Student: The target is a bacterial carrier domain-containing protein, with this sequence: MSQTSTQPIDVTTLRDWLTGRIAEFTERPPAEIAADKPLGEYGVDSVSALTVCAEIEDHFDITVEPTLLWDHPTIDAIAEALVDEVNAR

The starting antibody Fv, with each chain numbered sequentially, is: VH: QVQLVQSGAEVKKPGASVKVSCKASGYTFTSGRINWVRQAPGQGLEWMGWIVPDDGLTNYAQKVQGRVTMTADTSTSTAYMDLRSLRSDDTAVYYCARRSSDPEIRGMDVWGQGTTVTVSS VL: DIVMTQTPLSLSVTPGQPASISCKSSQSLLDSNGNSELYWYLQKPGQPPQLLIYKASNLFSGVPDRFSGSGSGTDFTLKISRVEAEDVGIYYCMQRFHRQRTFGQGTKVEIK

A model of the two together, with the target as the first chain:
């Protein structure tokens, strides 16, 4: 999980990365983070959501809407939204 | 002081490969991003790609996709650019450059001195 | 790819006079945060490039205030209010809006 050499970036890579970020923010093991569960059920609030957006922007070198996590409330939905943005830009 | 120091000049034949090194000092290498930019003689700047040293994520310019591999060795704070199947139009000065970690800037704020690669038969 | 077009490609300036360089992109560089992802670099003779302007209009640290950047979206301008001998070199605009980063062709600034 620590290395990718392929371009474009696939949705599985994005999902795994997001799972790690959410696990860190919520102080949970990654195994407890379901990709299809709304992030609000893990207690992700508005401040945490903006922090996640900032980390996405920095790591993937893109710009995302600050509403990203409200518009796409699960890891699966975010990963699908990001894969198009990351690969199109 | 933040510094990027590159390996020395290379002369290669068409079809060969070249690996240019870029040693970073004066900042936390794993928190930065390294870009590679080249400049053919008398020509403008051409972006080649970047690497995130922490996890090896890369993004390559379409023109060199398939011929380039960018890597980083965090134990030596050194980034590498390996360009294969060299052609005469790969003759250029190759620069590494750090992207500022300041989210308000994100420009290439520190550059290496450049490495001249000459590809000739 | 986003094409970056600079005009003029060469500029000869009397010391102390202003200079202006245009950079136009083939598509908007305006991101969702309201920033234009447009950067200016100067390459002085025999040197690597150096950052001058970030996000269209912001002076990088240590850059003299006679330099300024303006514009948004697709049309950008770099101005030097009074050109000095140390300003000689090739000026490049660059976009980081798209994953495929691209530079303009460069504008060579000389003293006449």
């Amino acid at each position: 999980m620590s290395q990718t050499s392929t371009q474009p970036i696939d949705v599985t890579t994005l999902r795994d990365w997001l799972t790690g970020r959410i696990a860190e923010f919520t102080e949970r093991p990654p195994a407890e983070i379901a990709a299809d569960k709304p992030l609000g059920e893990y207690g992700v609030d508005s401040v945490s959501a903006l922090t996640v957006c900032a980390e996405i922007e920095d790591h993937f070198d893109i710009t995302v809407e600050p509403t990203l996590l409200w518009d796409h409330p699960t890891i699966d939905a975010i990963a699908e939204a990001l894969v198009d943005e990351v690969n199109a830009r | 002081q933040v510094q990027l120091v590159q390996s020395g000049a290379e002369v290669k034949k068409p079809g060969a490969s070249v690996k240019v090194s870029c040693k970073a000092s004066g900042y936390t290498f794993t928190s930065g991003r390294i870009n590679w930019v080249r400049q053919a003689p008398g020509q403008g700047l051409e972006w080649m790609g970047w690497i995130v040293p922490d996890d090896g994520l890369t993004n390559y310019a379409q023109k060199v996709q398939g011929r380039v591999t960018m890597t980083a060795d965090t134990s030596t704070s050194t980034a590498y650019m390996d360009l294969r199947s060299l052609r005469s139009d790969d003759t250029a000065v190759y620069y590494c450059a750090r992207r500022s970690s300041d989210p308000e800037i994100r420009g290439m704020d520190v550059w290496g001195q450049g490495t001249t690669v000459t590809v000739s038969s | 790819d986003i094409v970056m077009t600079q005009t003029p490609l060469s500029l000869s300036v009397t010391p102390g006079q202003p200079a202006s360089i245009s950079c136009k992109s083939s598509q908007s560089l305006l991101d969702s945060n309201g920033n234009s992802e447009l950067y200016w670099y100067l390459q002085k003779p025999g040197q690597p490039p150096q950052l001058l302007i970030y996000k269209a209009s912001n002076l990088f640290s240590g850059v003299p205030d006679r330099f300024s950047g303006s514009g948004s979206g697709t049309d950008f301008t770099l101005k030097i209010s009074r050109v000095e001998a140390e300003d000689v070199g090739i000026y490049y605009c660059m976009q980081r809006f798209h994953r495929q980063r691209t530079f303009g062709q460069g504008t060579k600034v000389e003293i006449k």

Tutor: Every structure here, and every gain, loss or neutral effect, is a computational estimate rather than a measurement.

Student: The first design swaps VL S32T in CDR-L1. The serine hydrogen-bonds to the backbone of target V64 and rests against E65. Is the variant predicted to be a stronger or weaker binder than the start?

Tutor: Neither, about on par, so the start remains the incumbent. Threonine only grazes target T63, V64 and E65, which suggests the serine's hydrogen bond contributes little.

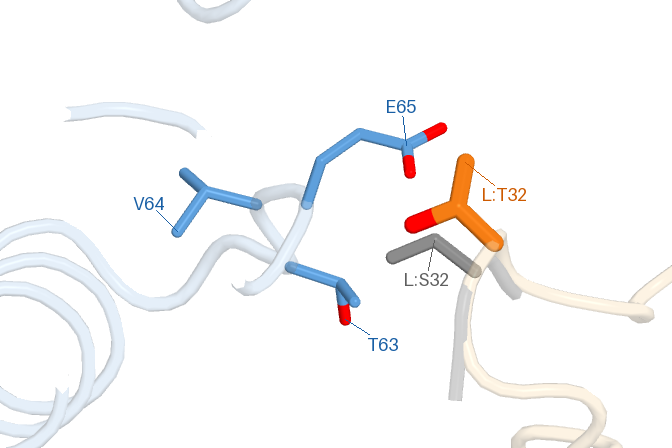
VL S32T beside target T63, V64 and E65, with the old side chain gray, the new one orange and target residues blue. Throughout, dashed lines are the polar contacts of just the one model drawn; the description keeps to bonds found in a majority of the models.

Student: Next come VL N33K and VL R99Y. N33, in CDR-L1, brushes target E57, T63, V64 and P66; R99, in CDR-L3, touches target V86 and R89 and hydrogen-bonds to their backbones. Is the pair likely to hurt the interaction?

Tutor: No, it is predicted to help, and this becomes the incumbent. K33 forms a salt bridge with target E57 and leans on T63, while Y99 lies against target P8, I9, I62 and V86. Nearby, VH V52 gains contact with target H59, VH W50 loses its hydrogen bond to D61, and VH L57 leaves I9. A positive charge beside an acid and a ring on a nonpolar patch both make sense, but their contributions aren't separated.

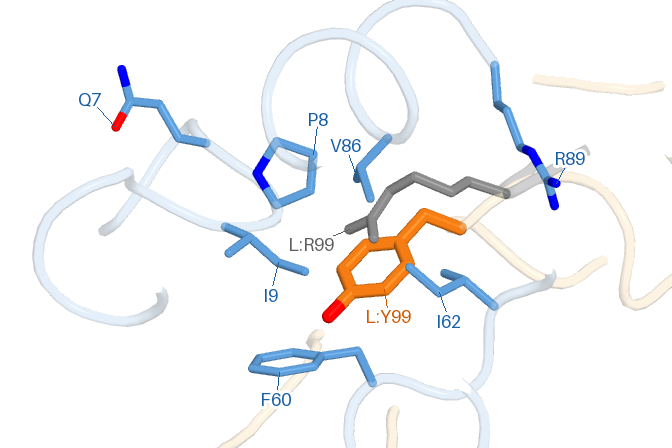
VL R99Y among target P8, I9, I62, V86 and R89.

Student: VH R99, in CDR-H3, forms salt bridges with target D58 and D61, and VL R96, in CDR-L3, with D61. What does VH R99Y with VL R96P do to affinity?

Tutor: It sharply reduces predicted affinity, and no reliable binding arrangement emerges. Removing two positive charges from an acidic patch is the likely cause, and proline may also distort its loop.

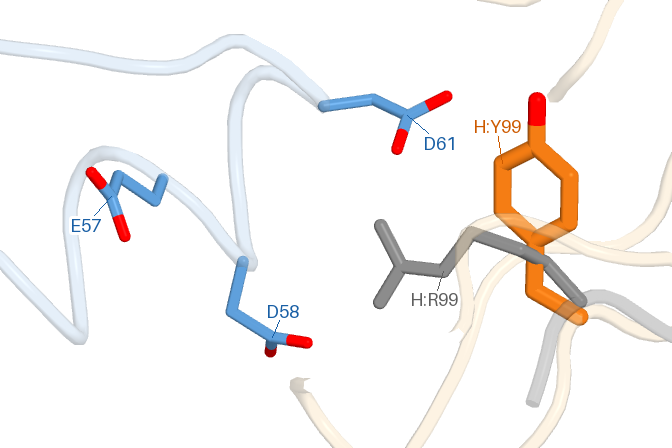
VH R99Y, overlaid on the earlier pose, near target E57, D58 and D61.

Student: VH R33, in CDR-H1, hydrogen-bonds to the backbone of target D58. What consequence does VH R33L have for binding?

Tutor: Predicted binding becomes stronger, and the swap is carried forward. Leucine sits against target D61, and VH R99 now presses on D58, although VL F97 loses a backbone hydrogen bond to target R89. With several binder arginines already around these acids, removing this one may ease crowding and repulsion.

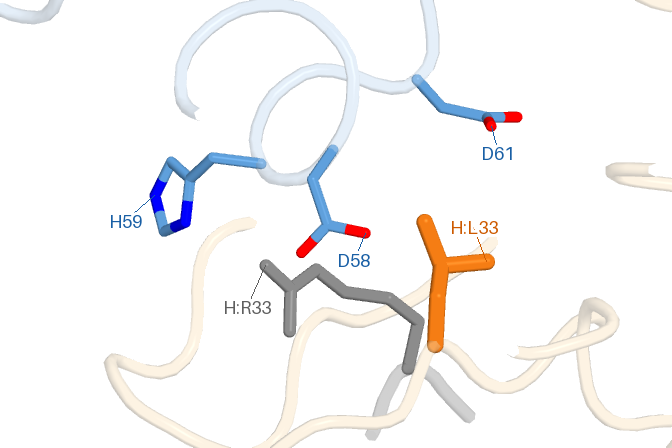
VH R33L beside target D58, H59 and D61.

Student: VH L57, in CDR-H2, rests on target F60. How would you characterise the impact of VH L57M on the bound state?

Tutor: The modelled bound state is greatly destabilised, with no dependable pose. The contacts don't explain so large an effect from so mild a swap, though branched leucine may fit better than flexible methionine.

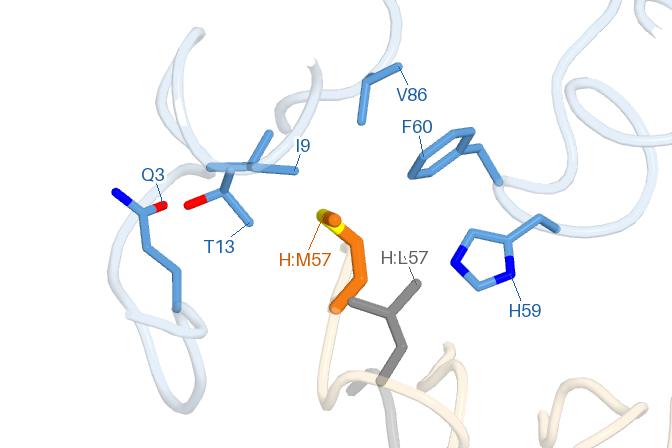
VH L57M near target I9, T13, H59 and F60.

Student: VL R96 holds target D61 through a salt bridge and a hydrogen bond to its backbone. Is the VL R96M variant stronger or weaker than the incumbent?

Tutor: Far weaker in the prediction, which cannot place the binder with confidence. Methionine keeps much of arginine's length but lacks its charge and hydrogen-bond donors, so those probably matter here.

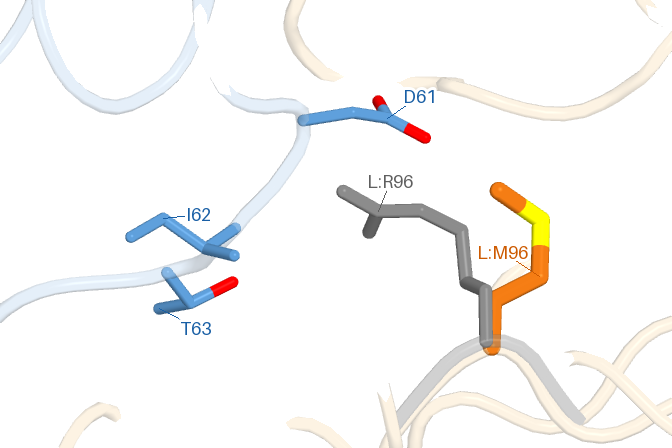
VL R96M, overlaid on the earlier pose, near target D61, I62 and T63.

Student: VH R106, in CDR-H3, lies against target D58 and forms a salt bridge with it. VL E37, in CDR-L1, just reaches target T63. Is VH R106T with VL E37R likely to hurt?

Tutor: Yes, it is expected to hurt badly, and the pose becomes uncertain. Losing the bridge to D58 may be responsible, or the bulky new arginine may fit poorly.

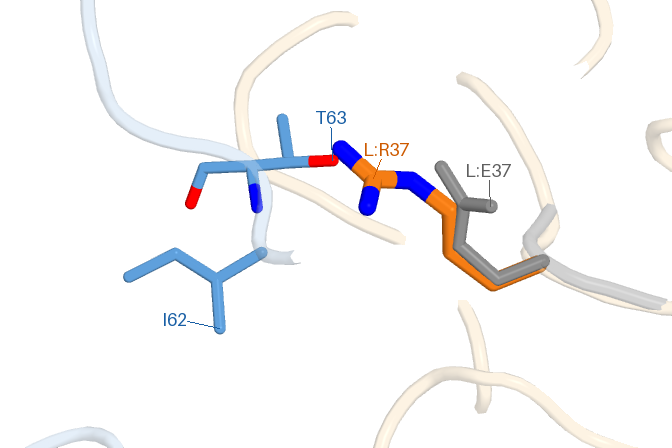
VL E37R, overlaid on the earlier pose, near target I62 and T63.

Student: What does VL S32M with VL R96H do to affinity? The serine touches target E65, and the arginine pairs with target D61.

Tutor: It greatly reduces predicted affinity, leaving no trustworthy pose. Histidine is shorter than arginine and mostly neutral, so it probably cannot replace that salt bridge. This agrees with VL R96M, although S32M may contribute too.

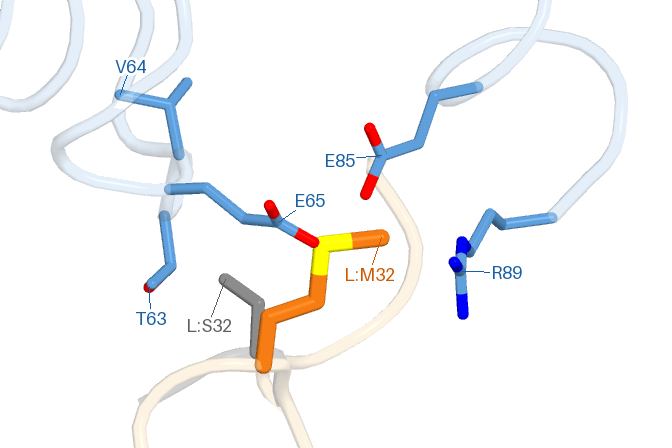
VL S32M, overlaid on the earlier pose, near target T63, V64 and E65.

Student: VH R99 bridges target D58 and D61, while VH R106 bridges D58. What consequence do VH R99S and VH R106I have together?

Tutor: Computed binding becomes much weaker, and the complex has no settled arrangement. Neither serine nor isoleucine is charged, so CDR-H3 presumably loses its hold on both acids.

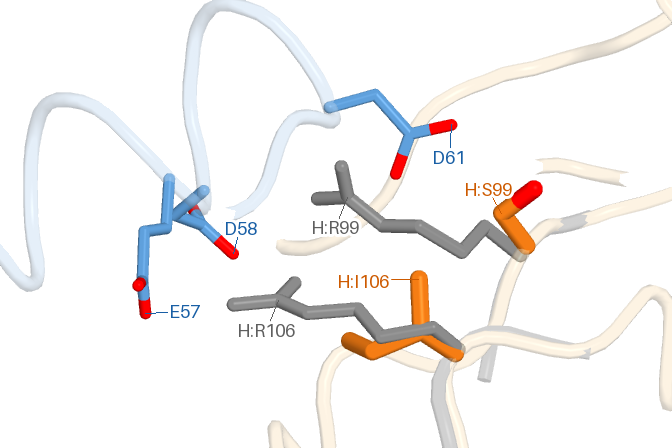
VH R99S and VH R106I, overlaid on the earlier pose, near target E57, D58 and D61.

Student: VH E104, also in CDR-H3, has no consistent target contact, unlike R106 with its bridge to D58. How do VH E104G and VH R106S affect the bound state?

Tutor: It is strongly destabilised in the prediction, with no convincing pose. The missing arginine is again a suspect, though glycine could also loosen the loop.

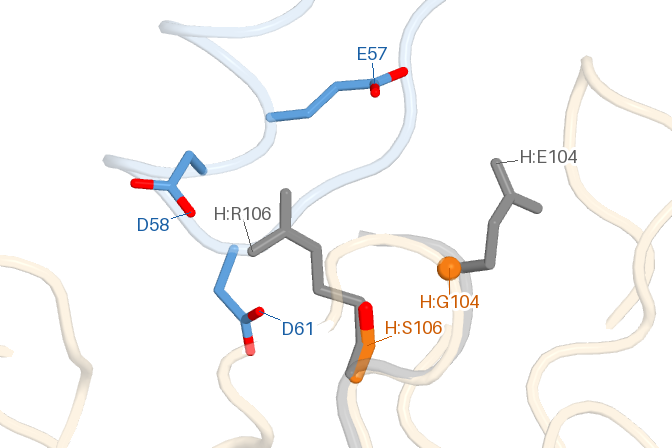
VH E104G and VH R106S, overlaid on the earlier pose, near target E57, D58 and D61.

Student: At those same positions, does VH E104V with VH R106M give a stronger or weaker binder than the incumbent?

Tutor: A far weaker one, as modelled, and its placement is unreliable. A long neutral side chain seems no substitute for arginine beside target D58, but the valine's effect can't be separated out.

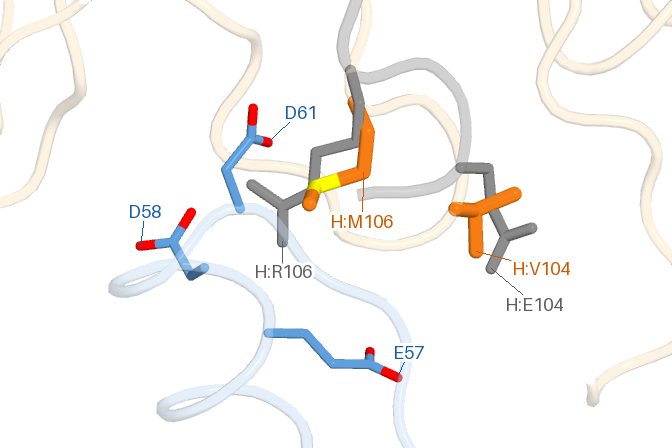
VH E104V and VH R106M near target E57, D58 and D61.

Student: In CDR-H2, VH W50 lies against target F60 and D61, and VH D55 hydrogen-bonds to target H59. Are VH W50L and VH D55T likely to hurt the interaction?

Tutor: Yes, the predicted damage is severe, and no clear pose remains. Leucine offers less surface than tryptophan, and threonine may miss the histidine; either could account for it.

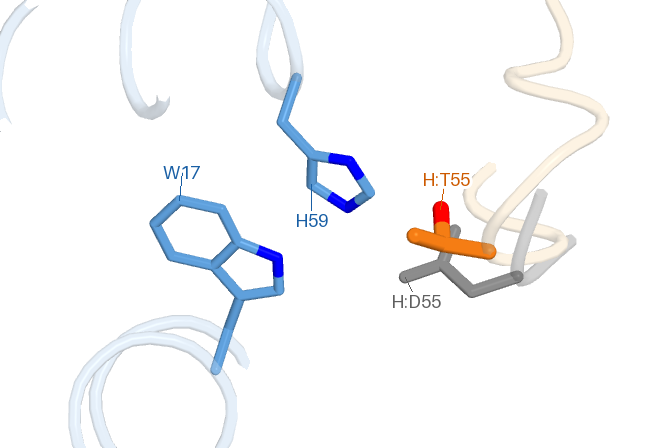
VH D55T, overlaid on the earlier pose, near target W17 and H59.

Student: VL Y99 covers target P8, I9, I62 and V86, and VH R106 pairs with target D58. What does VH R106M with VL Y99L do to affinity?

Tutor: It reduces predicted affinity, and the binder adopts a different pose, with M106 against target D10 and L99 against target D16 and P30. Changing two anchors together may leave too little to favor the original site.

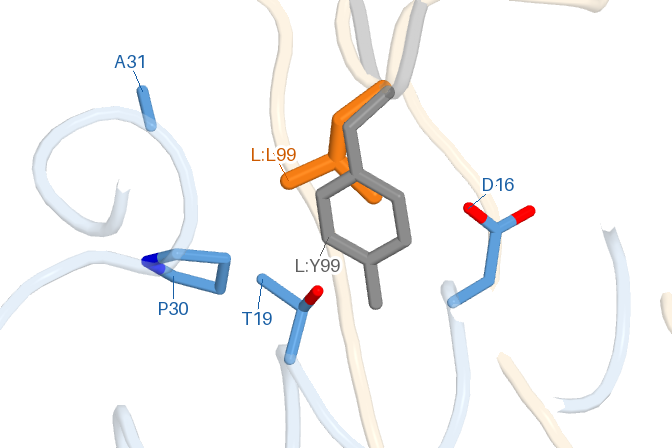
VL Y99L, with the old binder overlaid on the new pose, near target D16, T19, P30 and A31.

Student: VL K33 bridges target E57 and touches T63. VL H98, in CDR-L3, rests on target R89 and hydrogen-bonds to its backbone. What consequence do VL K33Q and VL H98E have?

Tutor: Predicted binding becomes much weaker, and the pose shifts. Q33 still touches target T63 and hydrogen-bonds to E57 and the V64 backbone, while E98 touches R89 without the hydrogen bond. VH R106 moves toward target E57, and VL D31 loses its hydrogen bond to T63. Both swaps make the binder more negative, which probably suits this acidic surface poorly.

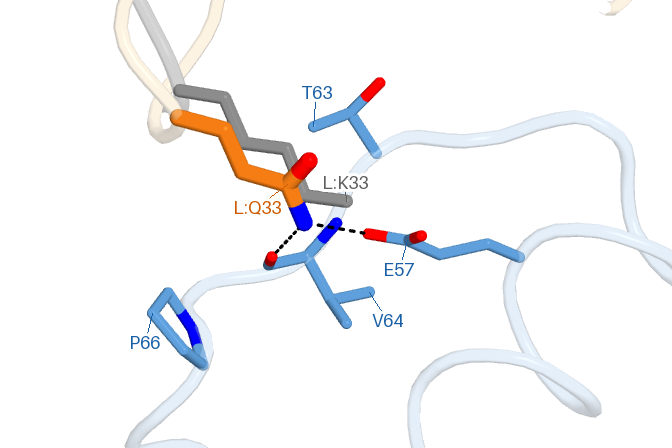
VL K33Q beside target E57, T63, V64 and P66.

Student: VH D54, in CDR-H2, makes no lasting target contact, and VL E37 only skims target T63. How would you characterise the impact of VH D54E with VL E37Q?

Tutor: The modelled bound state is stabilised, and this becomes the incumbent. The contacts don't explain it: neither residue gains any, and VL R96 loses its hydrogen bond to the backbone of target D61. Removing a negative charge near an acidic target may help, but neither swap is tested alone.

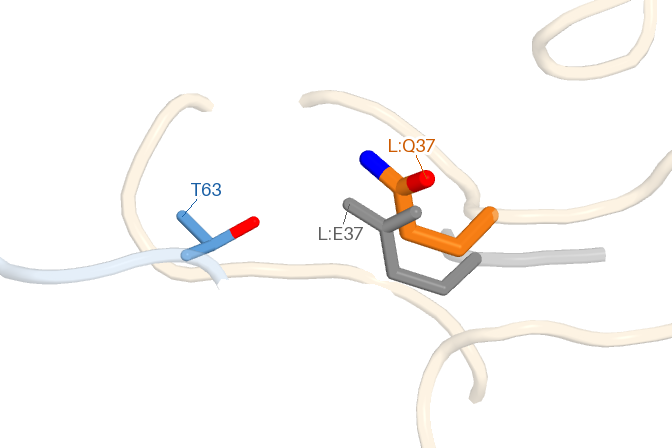
VL E37Q beside target T63.

Student: VL K33N restores the starting asparagine where lysine bridges target E57 and touches T63. Is that variant stronger or weaker than the incumbent?

Tutor: Far weaker by prediction, with no secure pose, so lysine stays. This swap isolates the position and suggests that lysine's charge and reach toward E57 matter a great deal.

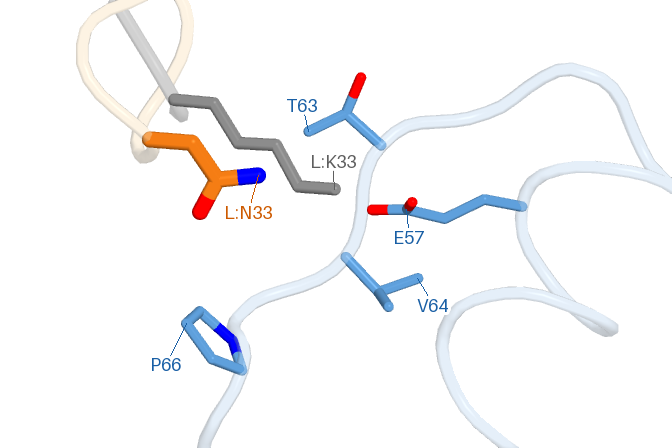
VL K33N beside target E57, T63, V64 and P66.

Student: VH L33 sits on target D61, and VH R106 bridges target D58. Is VH L33R with VH R106M likely to hurt?

Tutor: Yes, it is predicted to hurt greatly. R33 forms its own salt bridge with target D58, while M106 hardly reaches E57, D58 or D61. Even new hydrogen bonds from VH W50 to target D61 and VH S101 to D58 don't compensate. Where the positive charge sits apparently matters, although this design also undoes a helpful swap.

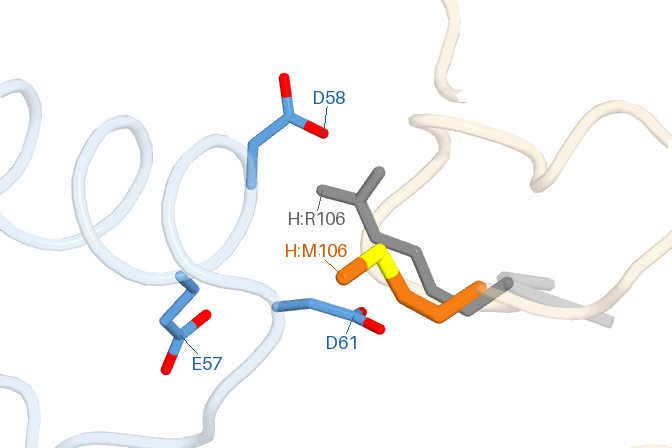
VH R106M near target E57, D58 and D61.

Student: Which design is best overall?

Tutor: The one carrying VH R33L and D54E with VL N33K, E37Q and R99Y. It is predicted to bind far better than the start, with moderate confidence in its interface. Its sequence is: VH: QVQLVQSGAEVKKPGASVKVSCKASGYTFTSGLINWVRQAPGQGLEWMGWIVPEDGLTNYAQKVQGRVTMTADTSTSTAYMDLRSLRSDDTAVYYCARRSSDPEIRGMDVWGQGTTVTVSS VL: DIVMTQTPLSLSVTPGQPASISCKSSQSLLDSKGNSQLYWYLQKPGQPPQLLIYKASNLFSGVPDRFSGSGSGTDFTLKISRVEAEDVGIYYCMQRFHYQRTFGQGTKVEIK

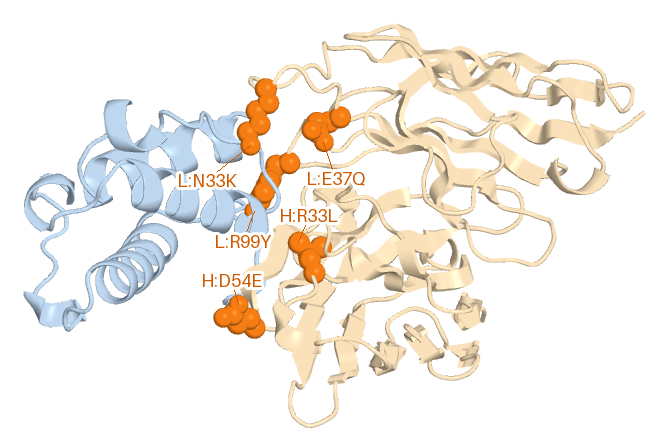
The whole final complex, with the target pale blue, the binder pale orange and side chains that differ from the start as orange spheres.

Student: What does this target want from a binder?

Tutor: The predictions favor well-placed positive charges facing its acids: lysine at VL 33 for target E57, arginines at VH 99 and 106 for D58, and arginines at VH 99, VL 96 and VL 101 for D61. Single swaps support VL K33 and VL R96. The two VH arginines change only alongside other residues, and VL R101 is untested.

Around those charges, they favor nonpolar packing: leucine at VH 33 against target D61, leucine at VH 57 against F60 and, on evidence from paired swaps, tryptophan at VH 50 against F60 and tyrosine at VL 99 over P8, I62 and V86. VH D55 and VL H98 supply hydrogen bonds to target H59 and R89, while VL 32 accepts serine or threonine.

They argue against neutralising the salt-bridging residues, putting methionine at VH 57, or adding positive charge indiscriminately, since leucine is preferred to arginine at VH 33 even beside the target's acids.